# Nanobody substitutions against a beta-catenin-like protein 1 N-terminal domain

Target, the N-terminal domain-containing beta-catenin-like protein 1 from *Amphimedon queenslandica*: MPEGELTDEQKLKLLQNLSDDEDENPEVLDAGAVKRMLLSFEKQVLKNQEMRIKFPDQPDKFMESELELNDEIQSLHIISTVPQYYSLLIGARTINTLCGLLTHDNSDICIAVIDLLQELTDTSSIDETEYTEALVEELLNEKVRKY

Starting nanobody, numbered sequentially from its first residue: DVQLVESGGGLVQAGGSLRLSCAASGFTFSDYSMYWGRQAPGKGREWVSGISRNGNMIAYASSVKGRFTISRDNAKNTLYLQMNNLKPEDTALYYCVKKSRSYGGGLSGDDDYDYWGQGTQVTVSS

Modelled complex:
Amino acid sequence: MPEGELTDEQKLKLLQNLSDDEDENPEVLDAGAVKRMLLSFEKQVLKNQEMRIKFPDQPDKFMESELELNDEIQSLHIISTVPQYYSLLIGARTINTLCGLLTHDNSDICIAVIDLLQELTDTSSIDETEYTEALVEELLNEKVRKY
Amino acid sequence: DVQLVESGGGLVQAGGSLRLSCAASGFTFSDYSMYWGRQAPGKGREWVSGISRNGNMIAYASSVKGRFTISRDNAKNTLYLQMNNLKPEDTALYYCVKKSRSYGGGLSGDDDYDYWGQGTQVTVSS
């Protein structure tokens, strides 16, 4: 099956067959999906930490985990489209984990985190700034900014 | 179905060059890091190179750094490996690899299903 868009027929079948009790997986970013994304991110952070600890002078053995960590960080950008779920980032302590990564030895990881935090705190396209304010408060409470 | 089809292997003299391609289908290619691995006769699989989904992060095994260049074309769903200054120790079956993402696939990402192509043979004669 080619990757890419569903055909018009496939889209129509999906809509017409919604009466079936199958585990539907709509293309909506809901709270459950966000929680799973955050868990996946946290897990990859731990895996990268473990690989660097186990192989501290052997980049050939830990660099794969850094590419995967980078991709996990990139995947979190979509959360900026659902700021009503920023409370999940706070509750899962994801902001704390992101701040810890700002001192990562791989500067590409640090840059990826900065870019993500900049997007999540950007209010230019958001009418409800209360969500970004809560996120900014959590960032300010993190001790990474206070040596 | 995920399909990864490698091509471009062959027999080449030491010091020569080859360019491998991997045609990917069955998944959204631009959402995933992609990798090249290899397996020499009688040895285990070896990580060779990886590239992030948008190409902003690239890594190489120390044995190939400076000689091999990984790239991708997300519009064509294709991964590439340019191999220059080939050595007999580069002789191996080369695989295109898609690693599973742990989100949505379970909480044990290390055990998630990875996809490897059939491979393309590279043989470097001295």

Every structure and every outcome below was computed, and no binding was measured.

## Y35->R/I58->L

This design put arginine at position 35 in CDR1 and leucine at position 58 in CDR2, and it came out ahead of the starting nanobody in the prediction. Y35 had packed against target residues E64 and E68 and hydrogen-bonded to E68. R35 instead formed a salt bridge with E64 and packed on E64 and L67. A positive charge probably suits this acidic patch better than a neutral ring. I58 had only grazed L67, and L58 made no lasting contact, but the two substitutions were not separated. Both were carried forward.

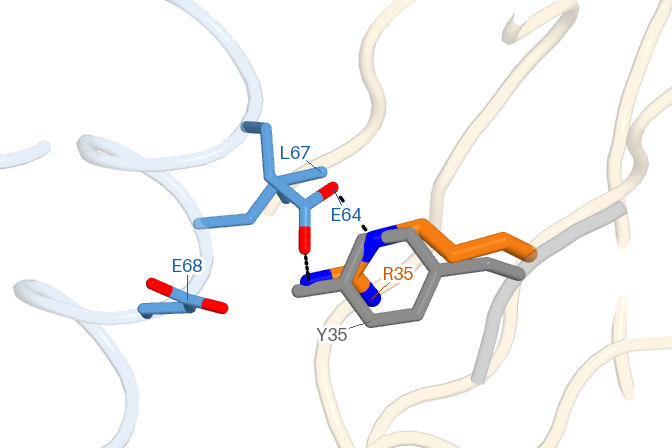
Close-up of Y35->R, with the old side chain in gray, the new one in orange and target residues E64, L67 and E68 in blue. Each close-up shows one of several predicted models, with close polar atoms joined by dashes; the description keeps to bonds found in a majority of the models.

## S52->G

Glycine replaced serine at position 52, in CDR2, and the design came out behind the running best. S52 had lightly touched target residues L67, N70 and D71; G52 kept only the touch on L67. The predicted pose also moved: R53 swapped its packing on D71 for contacts with Q74, and N56 lost its hydrogen bond to N70. Losing the side chain may have loosened this part of the loop's hold. S52 stayed.

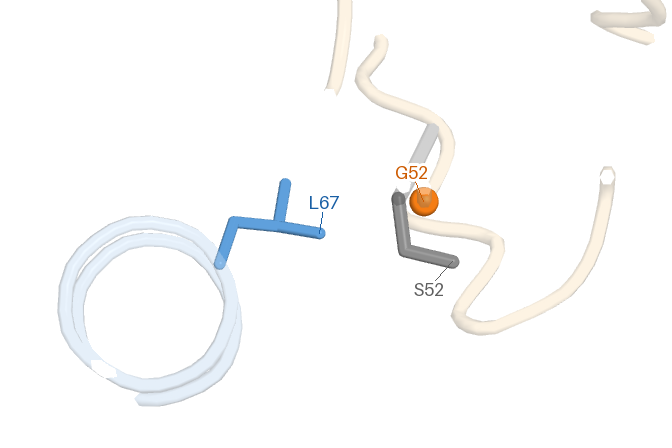
Close-up of S52->G, with the old binder laid onto the new pose and target residue L67 drawn.

## G50->P/G104->N

With proline at position 50 in CDR2 and asparagine at position 104 in CDR3, the design fell far behind the running best in the prediction. G50 had sat lightly against the target's L67, while G104 had no steady contact. The model could no longer place the binder with confidence, so no new contacts can be read. The result cannot be assigned to either substitution, and neither was kept.

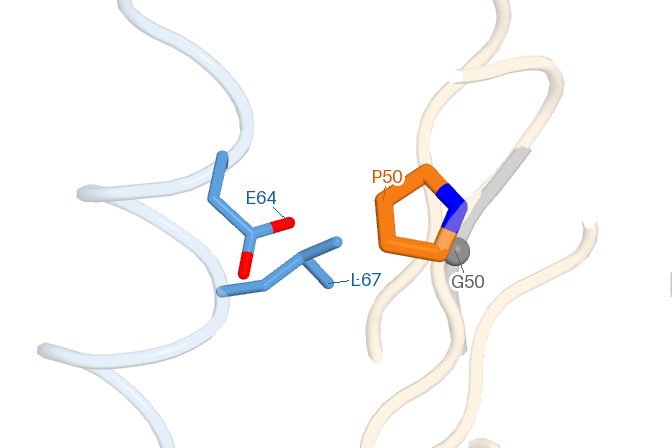
Close-up of G50->P, with the variant laid onto the earlier design's pose and target residues E64 and L67 drawn.

## S52->T

Threonine at position 52 in CDR2 put this design ahead of the running best. Where S52 had made only light touches, T52 packed against the target's L67, N70 and D71. The pose shifted somewhat, and Y103 in CDR3 gave up its packing on S40. Threonine's slightly larger side chain, part methyl and part hydroxyl, probably fills this mixed site better than serine. T52 joined the running best.

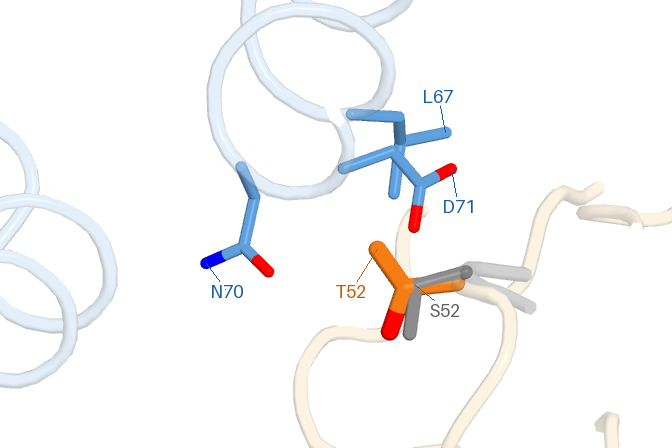
Close-up of S52->T, with target residues L67, N70 and D71 drawn.

## T52->R

Arginine at the same CDR2 position left the design far behind the running best. T52 had been packed on L67, N70 and D71 of the target; with R52, the prediction gave no reliable placement. Acidic D71 might seem to invite a positive charge, but arginine's much greater bulk was probably too much for a site that held threonine. T52 was retained.

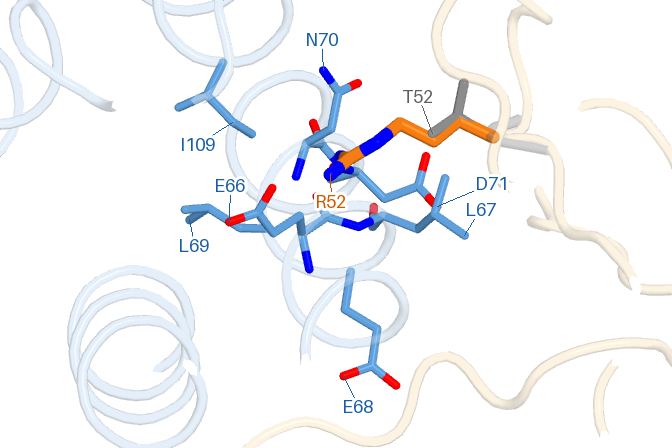
Close-up of T52->R, with the variant laid onto the earlier design's pose and target residues E66, L67, E68, L69, N70, D71 and I109 drawn.

## N56->K

Lysine in place of asparagine at position 56, in CDR2, came out level with the running best. N56 had hydrogen-bonded to the target's N70. K56 lost that bond and gained only a passing touch on acidic D115. The small predicted effect suggests that the bond to N70 contributed little by itself. The running best kept N56.

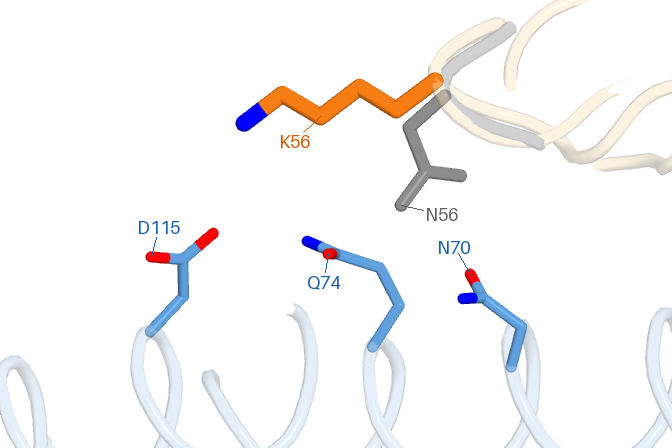
Close-up of N56->K, with target residues N70, Q74 and D115 drawn.

## G50->A

Alanine replaced glycine at position 50 in CDR2, and the design came out far behind in the prediction. G50 had only brushed the target's L67, yet adding a single methyl group cost the model its confident pose. So light a contact does not explain so large an effect; a likely reason is that there is little room for a side chain here. G50 was kept.

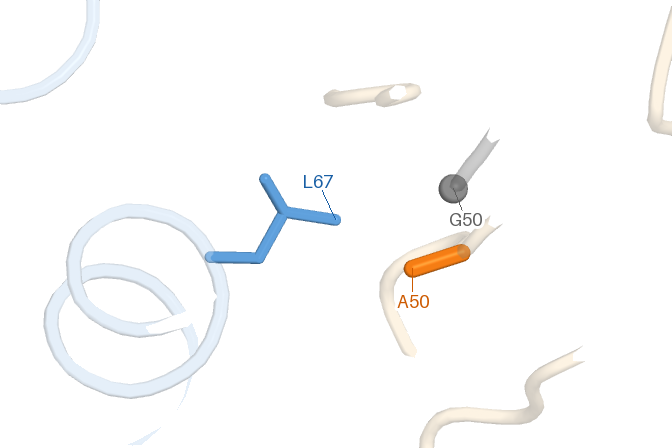
Close-up of G50->A, with target residue L67 drawn.

## Y103->W

Tryptophan took the place of tyrosine at position 103, in CDR3, and the design drew level with the running best without passing it. Y103 had no steady contact with the target in that pose, and W103 did little more than graze S75. Exchanging one large aromatic for another where neither was firmly engaged would be expected to change little. Y103 remained.

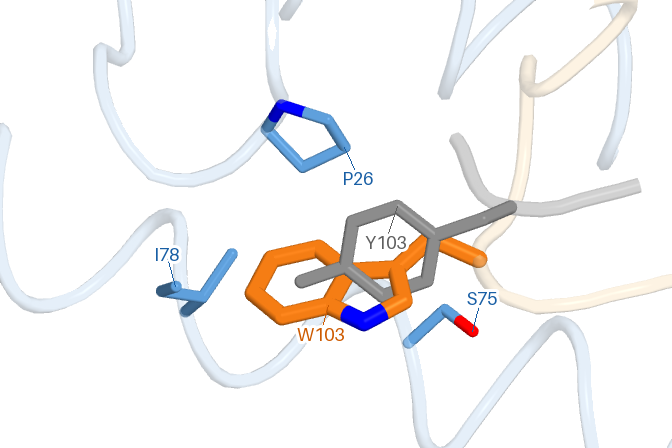
Close-up of Y103->W, with target residues P26, S75 and I78 drawn.

## R35->Y/S108->D

This design returned tyrosine to position 35 in CDR1 and placed aspartate at position 108 in CDR3; it finished far behind the running best. R35 had held a salt bridge to the target's E64 and packed on L67, whereas S108 had touched nothing steadily. No dependable pose remained. Removing a positive charge and adding a negative one are both plausible liabilities beside so many acidic residues, but their shares cannot be told apart. Both substitutions were dropped.

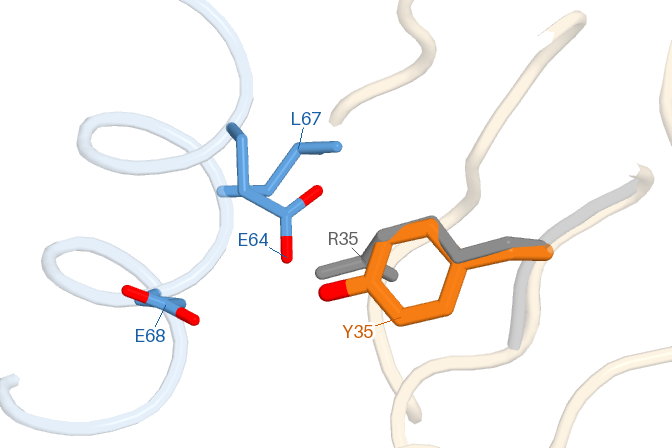
Close-up of R35->Y, with the variant laid onto the earlier design's pose and target residues E64, L67 and E68 drawn.

## R53->Q/M57->Y

Glutamine at position 53 and tyrosine at position 57, both in CDR2, sent the design far behind in the prediction. R53 had been tied to the target's D71 by a salt bridge, hydrogen bonds and packing, with a further hydrogen bond to S75. Q53 turned to N70 and Q74 instead. M57 had packed on E66, L67, N70 and D108; Y57 kept E66 and D108, added N106, and lost L67 and N70. The pose moved, and R35 switched its salt bridge from E64 to D71. Neutral glutamine cannot replace arginine's charge pairing, which may be part of the cost, but the pair was not separated. R53 and M57 stayed.

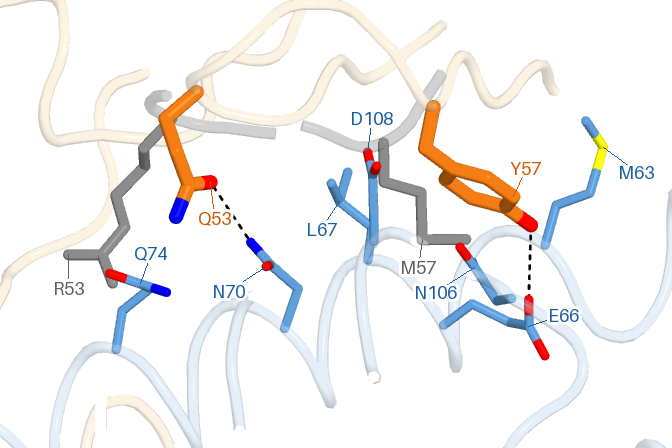
Close-up of M57->Y and R53->Q, with target residues M63, E66, L67, N70, Q74, N106 and D108 drawn.

## G50->F

Phenylalanine at position 50 in CDR2 also fell far behind the running best. The glycine there had lain lightly against the target's L67, and the large aromatic ring left no confident placement. Contact with a leucine might favor a greasy side chain, but lack of space is the likelier explanation, in line with the alanine result. G50 was retained.

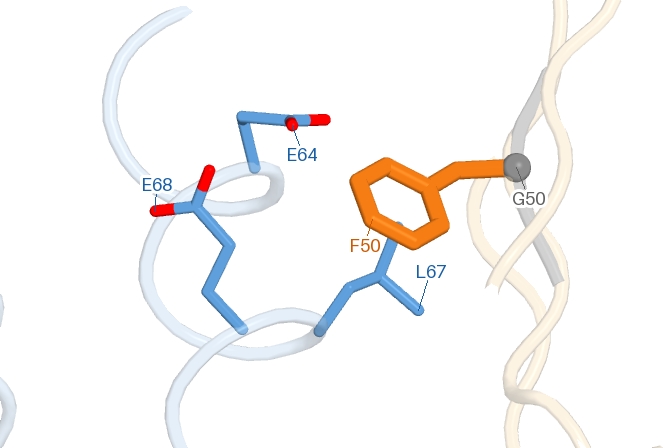
Close-up of G50->F, with the variant laid onto the earlier design's pose and target residues E64, L67 and E68 drawn.

## M57->S

Serine replaced methionine at position 57 in CDR2, this time alone, and the design came out far behind. M57 had packed across the target's E66, L67, N70 and D108. With S57, the model lost its confident pose. Serine is short and polar, so it probably cannot supply the broad nonpolar contact that methionine gave. M57 was kept.

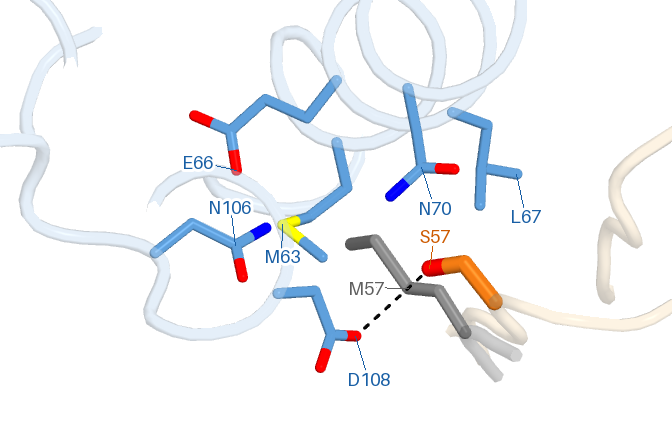
Close-up of M57->S, with target residues M63, E66, L67, N70, N106 and D108 drawn.

## S102->I

Isoleucine at position 102, in CDR3, brought the design out ahead of the running best. S102 had lightly touched the target's S40 and E72, and I102 made no steady contact of its own. The gains lay nearby: R35 added a salt bridge with E68, while R101 formed another with E68 and a hydrogen bond to Q44. These may account for the predicted improvement, though the contacts do not show why isoleucine brought them about. I102 was carried forward.

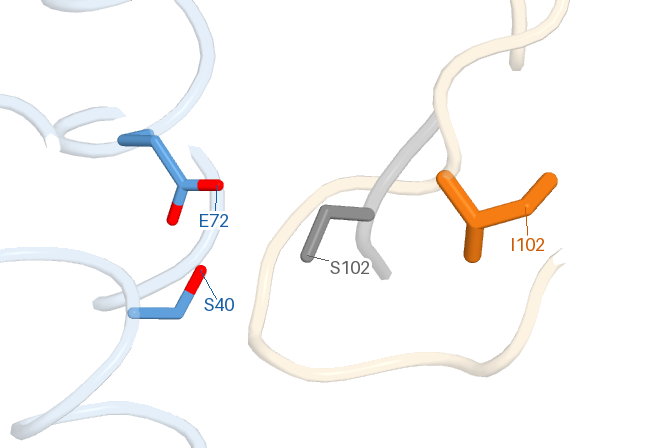
Close-up of S102->I, with target residues S40 and E72 drawn.

## T52->A

Alanine at position 52 in CDR2 dropped the design far behind the running best. T52's packing on the target's L67, N70 and D71 shrank to light touches. R53 lost its backbone hydrogen bond to D71 and its packing there, and R35 lost its salt bridge with E68. Alanine lacks threonine's hydroxyl and some of its bulk, which probably weakened the local fit. T52 stayed.

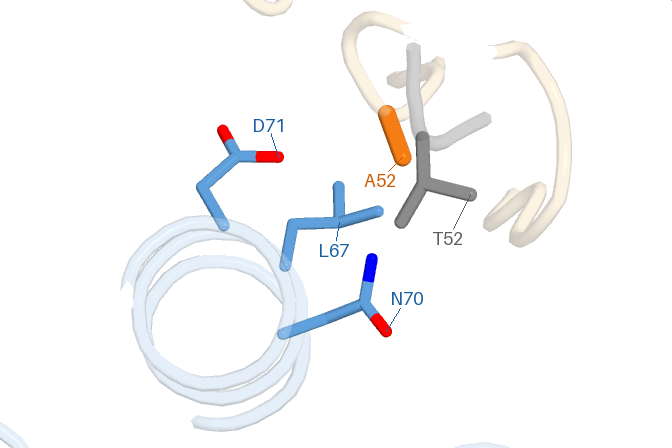
Close-up of T52->A, with target residues L67, N70 and D71 drawn.

## G50->S

Serine at position 50 in CDR2 came out far behind as well. Glycine's slight contact with the target's L67 gave way to a model with no reliable pose. Serine is small and polar, so the poor result with alanine was probably not just a matter of greasiness; any side chain may be too much here. G50 remained.

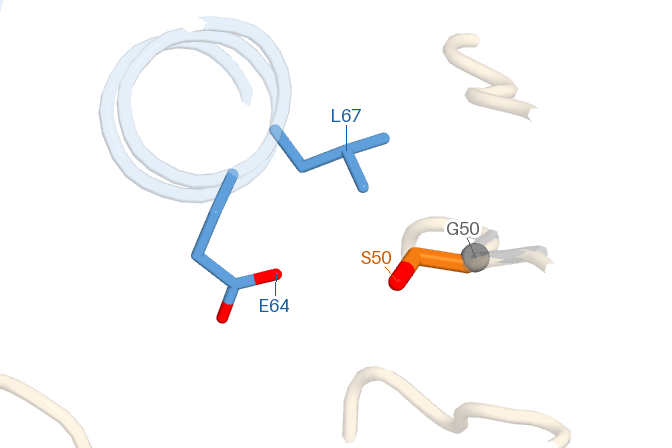
Close-up of G50->S, with the variant laid onto the earlier design's pose and target residues E64 and L67 drawn.

## Y103->S

Serine replaced tyrosine at position 103 in CDR3, and the design came out behind the running best. By this stage Y103 was engaged, hydrogen-bonding to the target's E68 and packing on E68, D71 and E72. S103 only skimmed S40 and E72. The salt bridges from R35 and R101 to E68 disappeared too, as did R101's hydrogen bond to Q44. Serine is probably too small to cover the surface that tyrosine did. Y103 was kept.

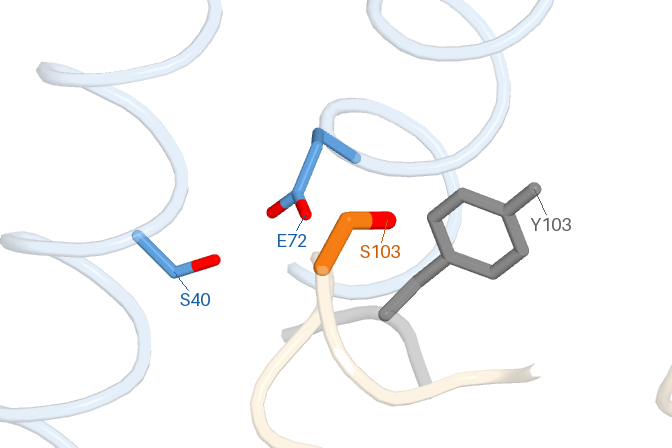
Close-up of Y103->S, with the old binder laid onto the new pose and target residues S40 and E72 drawn.

## Final design

The best design carried Y35->R, I58->L, S52->T and S102->I, and came out far ahead of the starting nanobody in the prediction: DVQLVESGGGLVQAGGSLRLSCAASGFTFSDYSMRWGRQAPGKGREWVSGITRNGNMLAYASSVKGRFTISRDNAKNTLYLQMNNLKPEDTALYYCVKKSRIYGGGLSGDDDYDYWGQGTQVTVSS

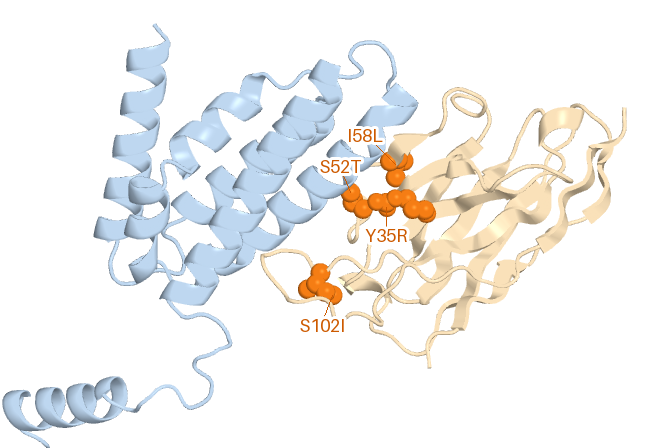
The whole final complex, with the target in pale blue, the binder in pale orange and the side chains that differ from the start as orange spheres.

## What this target wants from a binder

The predictions favor positive charge set against the target's acidic helical surface. In the final model, R35 paired with E64 and E68, R53 with D71, K99 with E64, and R101 with E68 and E72. K99 and R101 were never varied, and the evidence for R35 and R53 comes from paired substitutions, so their individual worth is less certain.

Between these charges, CDR2 needs a close fit. Position 52 favored threonine over serine, glycine, alanine and arginine, which points to a modest side chain that still fills the site. Position 57 favored methionine: serine alone fared far worse, and tyrosine did so alongside R53->Q. Position 50 is best left as glycine, since alanine, serine and phenylalanine each failed badly in the prediction, as did proline in a paired design.

In CDR3, position 103 favors a large aromatic. Tryptophan matched tyrosine in an earlier pose, and serine lost ground once tyrosine was engaged. Isoleucine beat serine at 102, for reasons the contacts leave open. Position 56 seems forgiving, as lysine matched asparagine. The main things to avoid are side chains at 50, a poor fit at 52, a small polar residue at 57 and, more tentatively, giving up positive charge at 35 or 53.